# Mutations at a nanobody paratope facing a CSD domain-containing protein

The target is a CSD domain-containing protein, and the sequence shown may be one domain of it.

Target sequence: MPTGTVKWFNTTKGYGFIAPEGGGSDVFVHISAVERSGLTGLADDQKVSFELAEGRDGRQMASDLKLL

Starting nanobody sequence: QVQLQESGGGLVQAGGSLRLSCATSTHLFNILAIAWFRQAPGKEREFVAVLEVYLDTTDYANSVKNRFTISRDNAKNTVYLQMNSLKPEDTAVYYCAAELKPGDTRLPEDYVNWGQGTQVTVSS

Co-folded model of the target and the binder:
């Protein structure tokens, strides 16, 4: 189960990034995935669990977020 | 440190076209947005166009809508401004700028990384 820490999330821009636990590239998260997870936004430094989804362009992005 | 270099400016007659390039020293996905601003002599820098890199969306000043198009080539780490139907009022130095932290993409003060500019002159 992937986990990480919210690097930043901006509701006006409609996206943000999660720093994955254990290192690696930051994971993009769109506001639509946050809303589908029952959340209105993400706070800086919030620990989360998430699933990885693959976008049309092959980039990984976060889905199914839960606050930890 | 992100470096930006504009090119493609020059002298063109009204109604003509130019394509400006903004080459970046880093992969475009290290940048949140690339914007074009312009500055005519004696005026403040004004917003022209922006590309939001991760959203893959664009926005334009009203004065250039339907005439200018911003685009990118991720493999070359380059953003372009296609300028069509040019008018004498488009004469200015054109700058590209990179947004590295969330901010207002239309405000020049929210950008800290700027190119040196390229002159565009549109003659009547």

Every structure and every binding effect described here is computed, not measured. Residues are numbered sequentially along each chain as shown.

## Step 1: tyrosine in place of Asp56

This mutation is in CDR2 of the nanobody. Here is the call for tyrosine in place of Asp56: predicted binding is up, by a wide margin, and the mutation is carried forward into the running best. In the starting design, Asp56 makes no steady contact with the target. The modelled tyrosine packs on the target's Arg56 and Asp57 and also hydrogen-bonds to Asp57. A likely reason is that a large aromatic side chain with a polar hydroxyl can use both neighbours, where the short acid used neither.

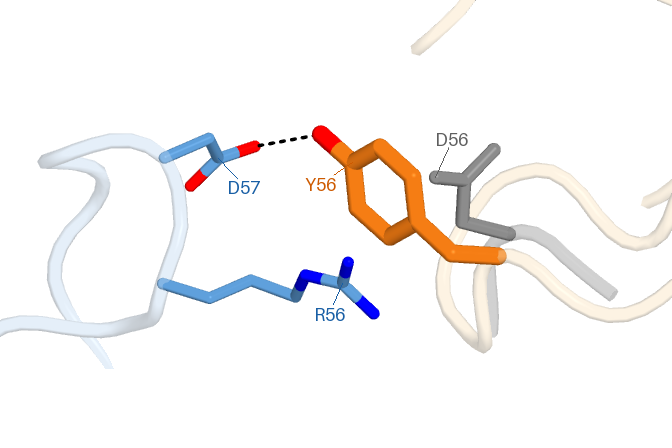
Close-up of tyrosine in place of Asp56, with the old side chain in gray, the new one in orange and the target's Arg56 and Asp57 in blue. The close-ups each come from a single predicted structure, whose polar contacts are dashed; a bond that most other predictions lack is treated as absent in the text.

## Step 2: aspartate in place of Glu52

Change: aspartate in place of Glu52, also in CDR2. Predicted effect on the binder's hold on the target: much looser, so the running best keeps its glutamate. Glu52 forms a salt bridge with the target's Lys13. The aspartate keeps that salt bridge in the model and even adds packing and a hydrogen bond to the target's Tyr15. Elsewhere, Leu32 of the binder loses its packing on Tyr15, and the binder's Tyr56 loses its packing on Asp57. The contacts at position 52 itself do not explain the drop. The shorter side chain may reach Lys13 only at the expense of its neighbours, but that is an inference.

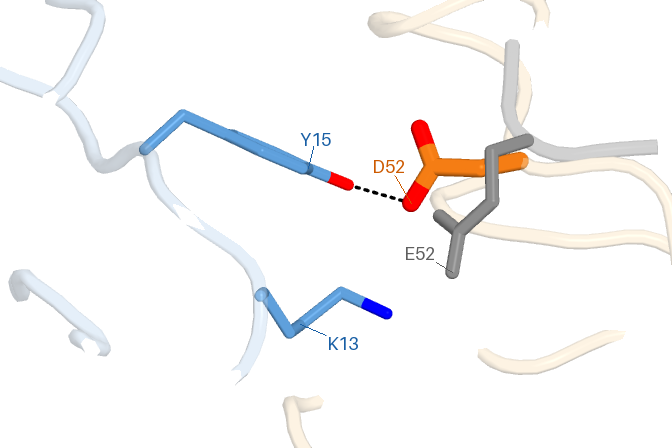
Close-up of aspartate in place of Glu52, with the target's Lys13 and Tyr15.

## Step 3: aspartate in place of Thr105

This mutation is in CDR3. The predicted outcome of aspartate in place of Thr105 is that it stabilizes the complex with the target, a plain gain rather than a large one, and it joins the running best. Threonine makes only slight contact with the target's Lys13, whereas the aspartate forms a salt bridge with it. Opposite charges attract, which probably accounts for the gain. Glu52 also picks up a hydrogen bond to the target's Tyr15, while Leu32 loses its packing on that residue.

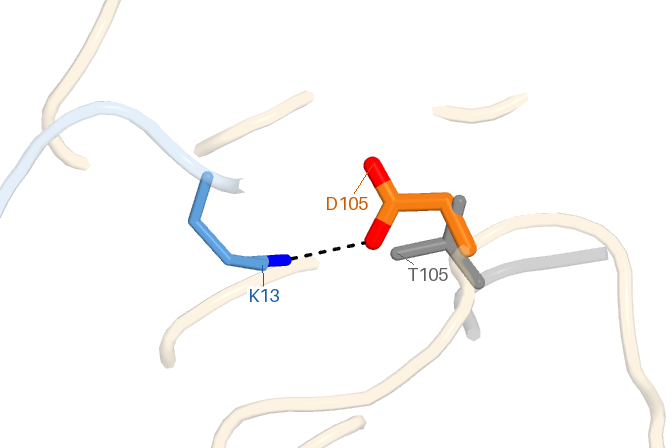
Close-up of aspartate in place of Thr105, with the target's Lys13.

## Step 4: aspartate in place of Tyr56

This mutation returns position 56 to its starting residue, now alongside Asp105. Computationally, the binder carrying aspartate in place of Tyr56 bound far less favorably than the running best, which keeps the tyrosine. The tyrosine packs on the target's Arg56 and hydrogen-bonds to its Asp57. The aspartate is modelled in a salt bridge with Arg56 instead, so charge pairing alone does not seem to make up for the lost aromatic surface and the lost hydrogen bond.

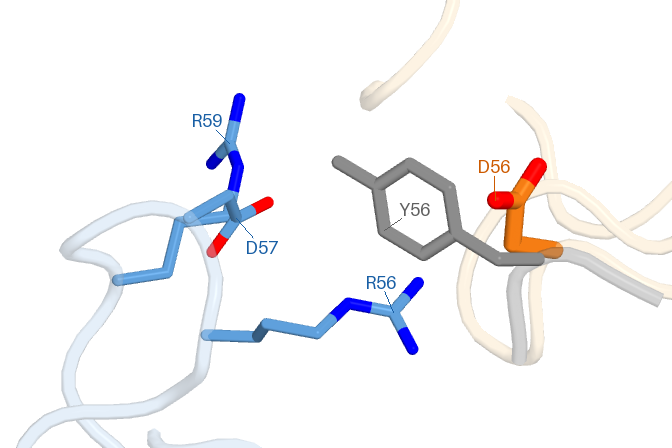
Close-up of aspartate in place of Tyr56, with the target's Arg56, Asp57 and Arg59.

## Step 5: tryptophan in place of Tyr54

Position 54 is in CDR2, facing an aromatic part of the target. Against the target, tryptophan in place of Tyr54 makes for a binder predicted to be about the same as the running best, and it is not carried forward. Tyrosine packs on the target's Phe17 and Phe28. Tryptophan keeps both contacts and reaches Arg59 as well, while the binder's Leu32 regains its packing on Tyr15. Both side chains are large and aromatic, which may be why the exchange costs nothing. Why the added contacts bring no gain is not clear from the model.

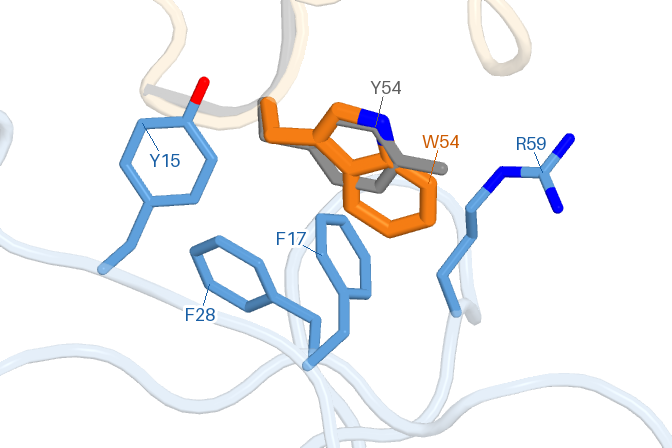
Close-up of tryptophan in place of Tyr54, with the target's Tyr15, Phe17, Phe28 and Arg59.

## Step 6: tryptophan in place of Tyr56

Once the variant with tryptophan in place of Tyr56 is considered, binding of the binder to the target is expected to decrease relative to the running best, which is left as it was. The tryptophan still packs on the target's Arg56 and gains packing on Asp57, but the hydrogen bond that tyrosine makes to Asp57 is gone. Aromatic bulk is therefore retained here and polar pairing is not, which suggests that the hydrogen bond matters at this position.

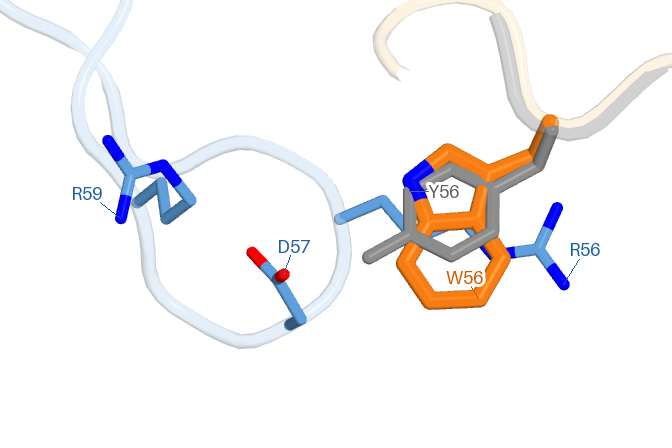
Close-up of tryptophan in place of Tyr56, with the target's Arg56, Asp57 and Arg59.

## Step 7: asparagine in place of Asp105

Here is the call for asparagine in place of Asp105 in CDR3: predicted binding is down, and the aspartate stays. The two side chains are nearly the same size, but asparagine carries no charge. In the model, the salt bridge with the target's Lys13 becomes a hydrogen bond to the same residue. Leu32 regains its packing on Tyr15, evidently without making up the difference. The loss of negative charge beside a lysine is the likely cause.

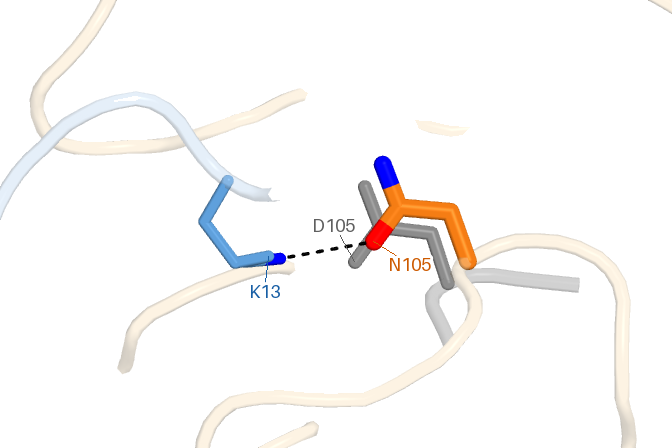
Close-up of asparagine in place of Asp105, with the target's Lys13.

## Step 8: lysine in place of Tyr54

Change: lysine in place of Tyr54. Predicted effect on the binder's hold on the target: much looser, and the running best stands. The tyrosine's packing on the target's Phe17 and Phe28 disappears. The lysine packs on Tyr15 instead, and its backbone hydrogen-bonds to Arg59. Two contacts are lost elsewhere: Phe29 of the binder no longer packs on Arg59, and Glu52 no longer hydrogen-bonds to Tyr15. A flexible, charged chain is probably a poor substitute for an aromatic ring against two phenylalanines.

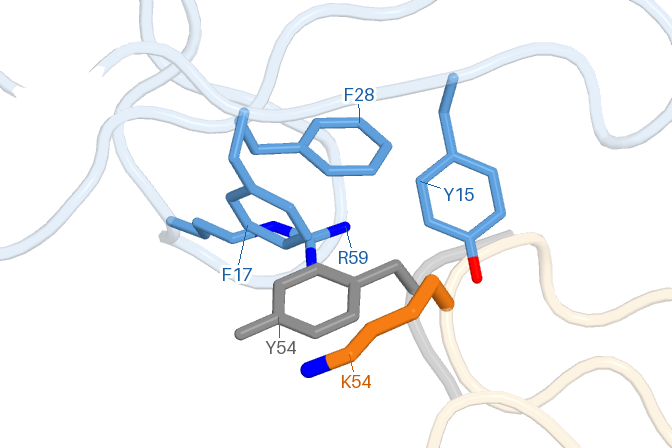
Close-up of lysine in place of Tyr54, with the target's Tyr15, Phe17, Phe28 and Arg59.

## Step 9: threonine in place of Tyr56

The predicted outcome of threonine in place of Tyr56 is that it strongly destabilizes the complex with the target, so the tyrosine is kept. Threonine has a hydroxyl group but is much smaller, and in the model it makes no steady contact with the target. Both the packing on Arg56 and the hydrogen bond to Asp57 are lost. The likeliest reason is size: a hydroxyl is of little use on a side chain too short to place it.

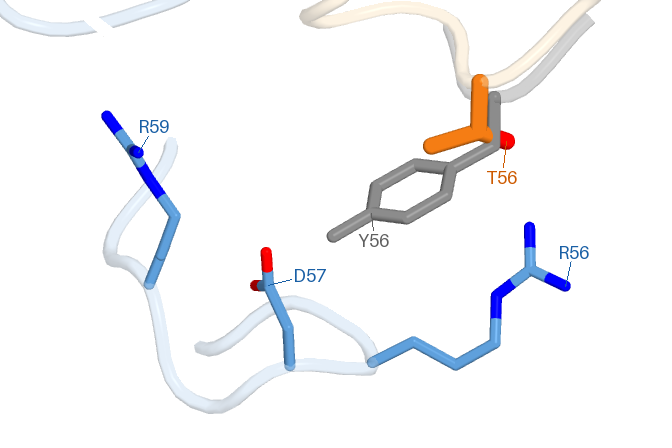
Close-up of threonine in place of Tyr56, with the target's Arg56, Asp57 and Arg59.

## Step 10: isoleucine in place of Phe29

Position 29 is in CDR1. Computationally, the binder carrying isoleucine in place of Phe29 bound far less favorably than the running best, which retains the phenylalanine. Phe29 packs on the target's Arg59, and the isoleucine makes no steady contact at all. Isoleucine is also hydrophobic, so greasiness alone appears not to be enough; the broad, flat ring is probably what suits the arginine.

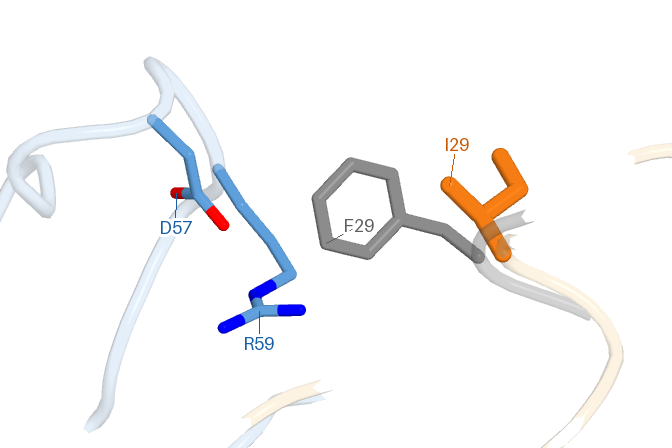
Close-up of isoleucine in place of Phe29, with the target's Asp57 and Arg59.

## Step 11: methionine in place of Pro102 and glutamine in place of Asp105

These two CDR3 mutations are made together. Against the target, the pair makes for a binder predicted to be much worse, and neither mutation is carried forward. In the running best, Pro102 packs on the target's Trp8, Asn10 and Lys13, and Asp105 forms its salt bridge with Lys13. For the double mutant, the model gives no placement reliable enough to read contacts from. Losing the charge at position 105 may contribute, but the share of each mutation cannot be separated.

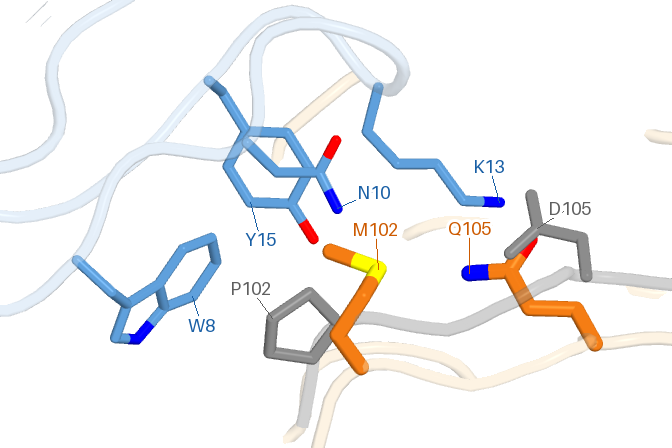
Close-up of methionine in place of Pro102 and glutamine in place of Asp105, with the target's Trp8, Asn10, Lys13 and Tyr15.

## Step 12: isoleucine in place of Tyr56

Once the variant with isoleucine in place of Tyr56 is considered, binding of the binder to the target is expected to decrease sharply relative to the running best, which keeps its tyrosine. The isoleucine makes only marginal contact with the target's Arg56 and Asp57. It offers neither an aromatic ring for the arginine nor a polar group for the aspartate, a plausible reason for the loss.

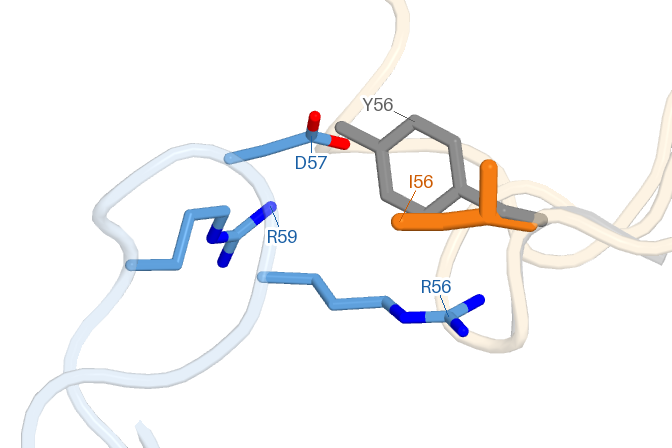
Close-up of isoleucine in place of Tyr56, with the target's Arg56, Asp57 and Arg59.

## Step 13: glutamine in place of Leu55

Here is the call for glutamine in place of Leu55 in CDR2: predicted binding is down, by a wide margin, and the leucine remains. Leu55 packs on the target's Tyr15. The glutamine still does so, and its side chain adds hydrogen bonds to the backbone of Lys13 and to His30. By contacts alone this looks like an improvement, so they do not explain the result. One possibility is that burying a polar amide where a hydrophobic side chain sat costs more than the new hydrogen bonds return.

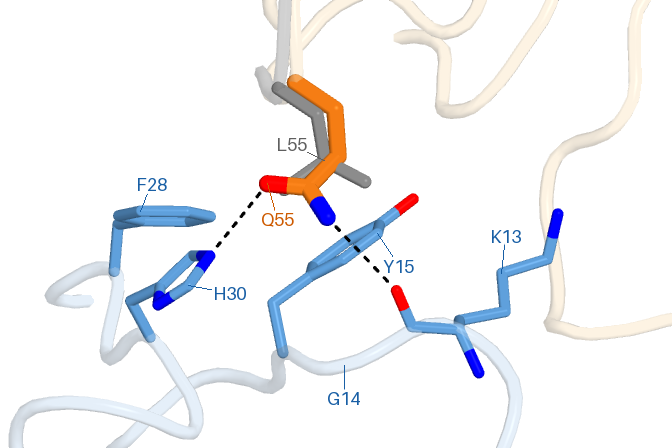
Close-up of glutamine in place of Leu55, with the target's Lys13, Gly14, Tyr15, Phe28 and His30.

## Step 14: proline in place of Phe29

Change: proline in place of Phe29. Predicted effect on the binder's hold on the target: much looser, and the phenylalanine stays in the running best. As with isoleucine, the packing on the target's Arg59 is lost and no steady contact replaces it. Leu32 and Tyr54 of the binder both gain packing on Tyr15, but this does not rescue the design. Proline is small and lacks an aromatic ring, which fits the loss.

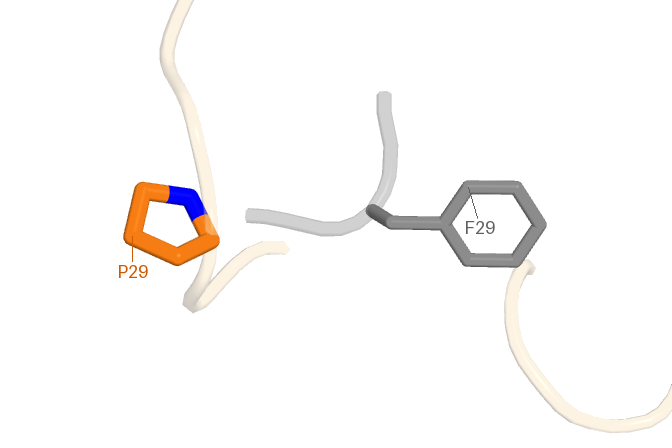
Close-up of proline in place of Phe29, with the old binder laid onto the new pose and no target residue close enough to be drawn.

## Step 15: tryptophan in place of Tyr54 and glutamine in place of Glu99

This step pairs the CDR2 mutation of step 5 with a new one in CDR3. The predicted outcome of the pair is that it stabilizes the complex with the target, a plain gain, and both mutations enter the running best. Tryptophan again packs on the target's Phe17, Phe28 and Arg59. At position 99, the glutamate's salt bridge with Lys13 becomes a hydrogen bond from glutamine. Since the tryptophan alone was predicted to be neutral, the gain seems to need the glutamine, either by itself or in combination; it was not tried alone. With Glu52 and Asp105 already paired with Lys13, a third acid may be dispensable.

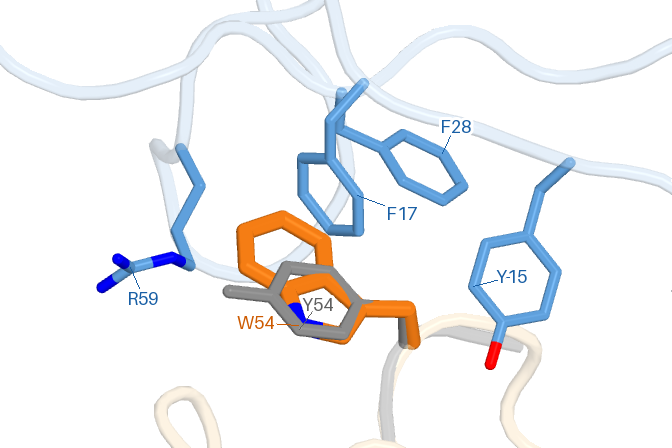
Close-up of tryptophan in place of Tyr54, with the target's Tyr15, Phe17, Phe28 and Arg59.

## Step 16: aspartate in place of Asn30

Computationally, the binder carrying aspartate in place of Asn30, in CDR1, bound comparably to the running best, which is left unchanged. Neither residue makes steady contact with the target, so adding a charge here has little to act on, consistent with the flat result.

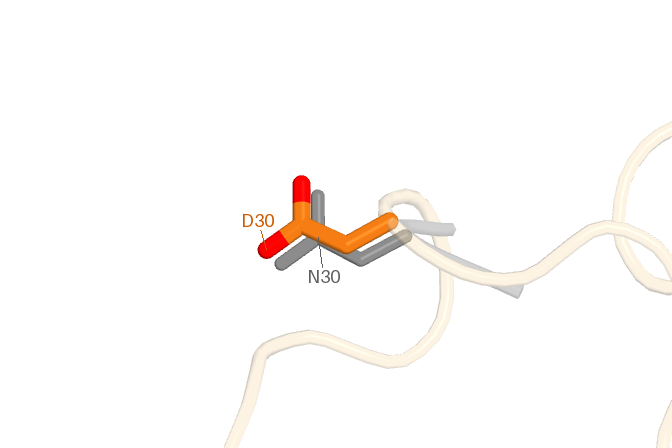
Close-up of aspartate in place of Asn30, with no target residue close enough to be drawn.

## The final design

The overall best is the design reached at step 15. It carries tyrosine at position 56, aspartate at 105, tryptophan at 54 and glutamine at 99, and is predicted to bind far better than the starting nanobody.

Final nanobody sequence: QVQLQESGGGLVQAGGSLRLSCATSTHLFNILAIAWFRQAPGKEREFVAVLEVWLYTTDYANSVKNRFTISRDNAKNTVYLQMNSLKPEDTAVYYCAAQLKPGDDRLPEDYVNWGQGTQVTVSS

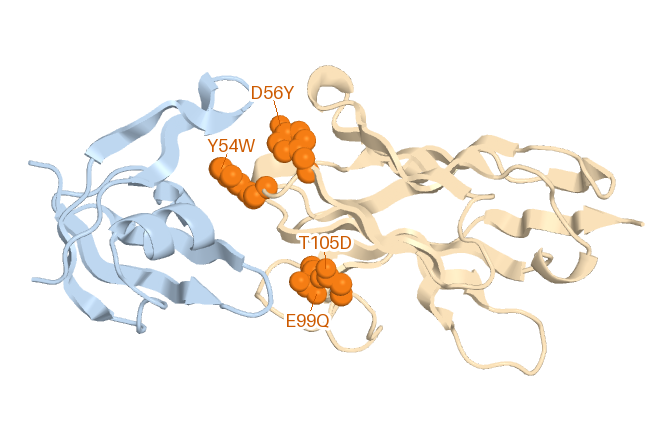
The whole final complex, with the target in pale blue, the binder in pale orange and the side chains that differ from the start as orange spheres.

## What this target wants from a binder

The predictions favor a binder that sets aromatic side chains against the target's aromatic and arginine surface and acids against its Lys13. Position 56 has the clearest preference: tyrosine, which combines packing on Arg56 with a hydrogen bond to Asp57. Tryptophan gives up the hydrogen bond and is predicted to be worse, while aspartate, threonine and isoleucine are much worse. Position 54 needs a large aromatic residue against Phe17 and Phe28; tyrosine and tryptophan are about equal there, and lysine is to be avoided. Position 29 calls for phenylalanine on Arg59, since neither isoleucine nor proline holds that contact.

Around Lys13, the location of the charge matters. Aspartate is favored at 105 over threonine and asparagine, and glutamate at 52 over the shorter aspartate. At 99, glutamine appears acceptable and perhaps preferable, though it was tried only together with Trp54. Leucine at 55 should stay hydrophobic, even though glutamine offers more hydrogen bonds on paper. Pro102 packs on Trp8 and Asn10 in the final model and is best left alone, although its only replacement came with a second mutation. Position 30, which makes no steady contact, tolerates change but offers little.

A broader caution follows from positions 52 and 55: a variant can show more contacts in the model and still be predicted to bind much worse. Counting contacts is no substitute for asking whether the side chain's size, charge and polarity suit its surroundings.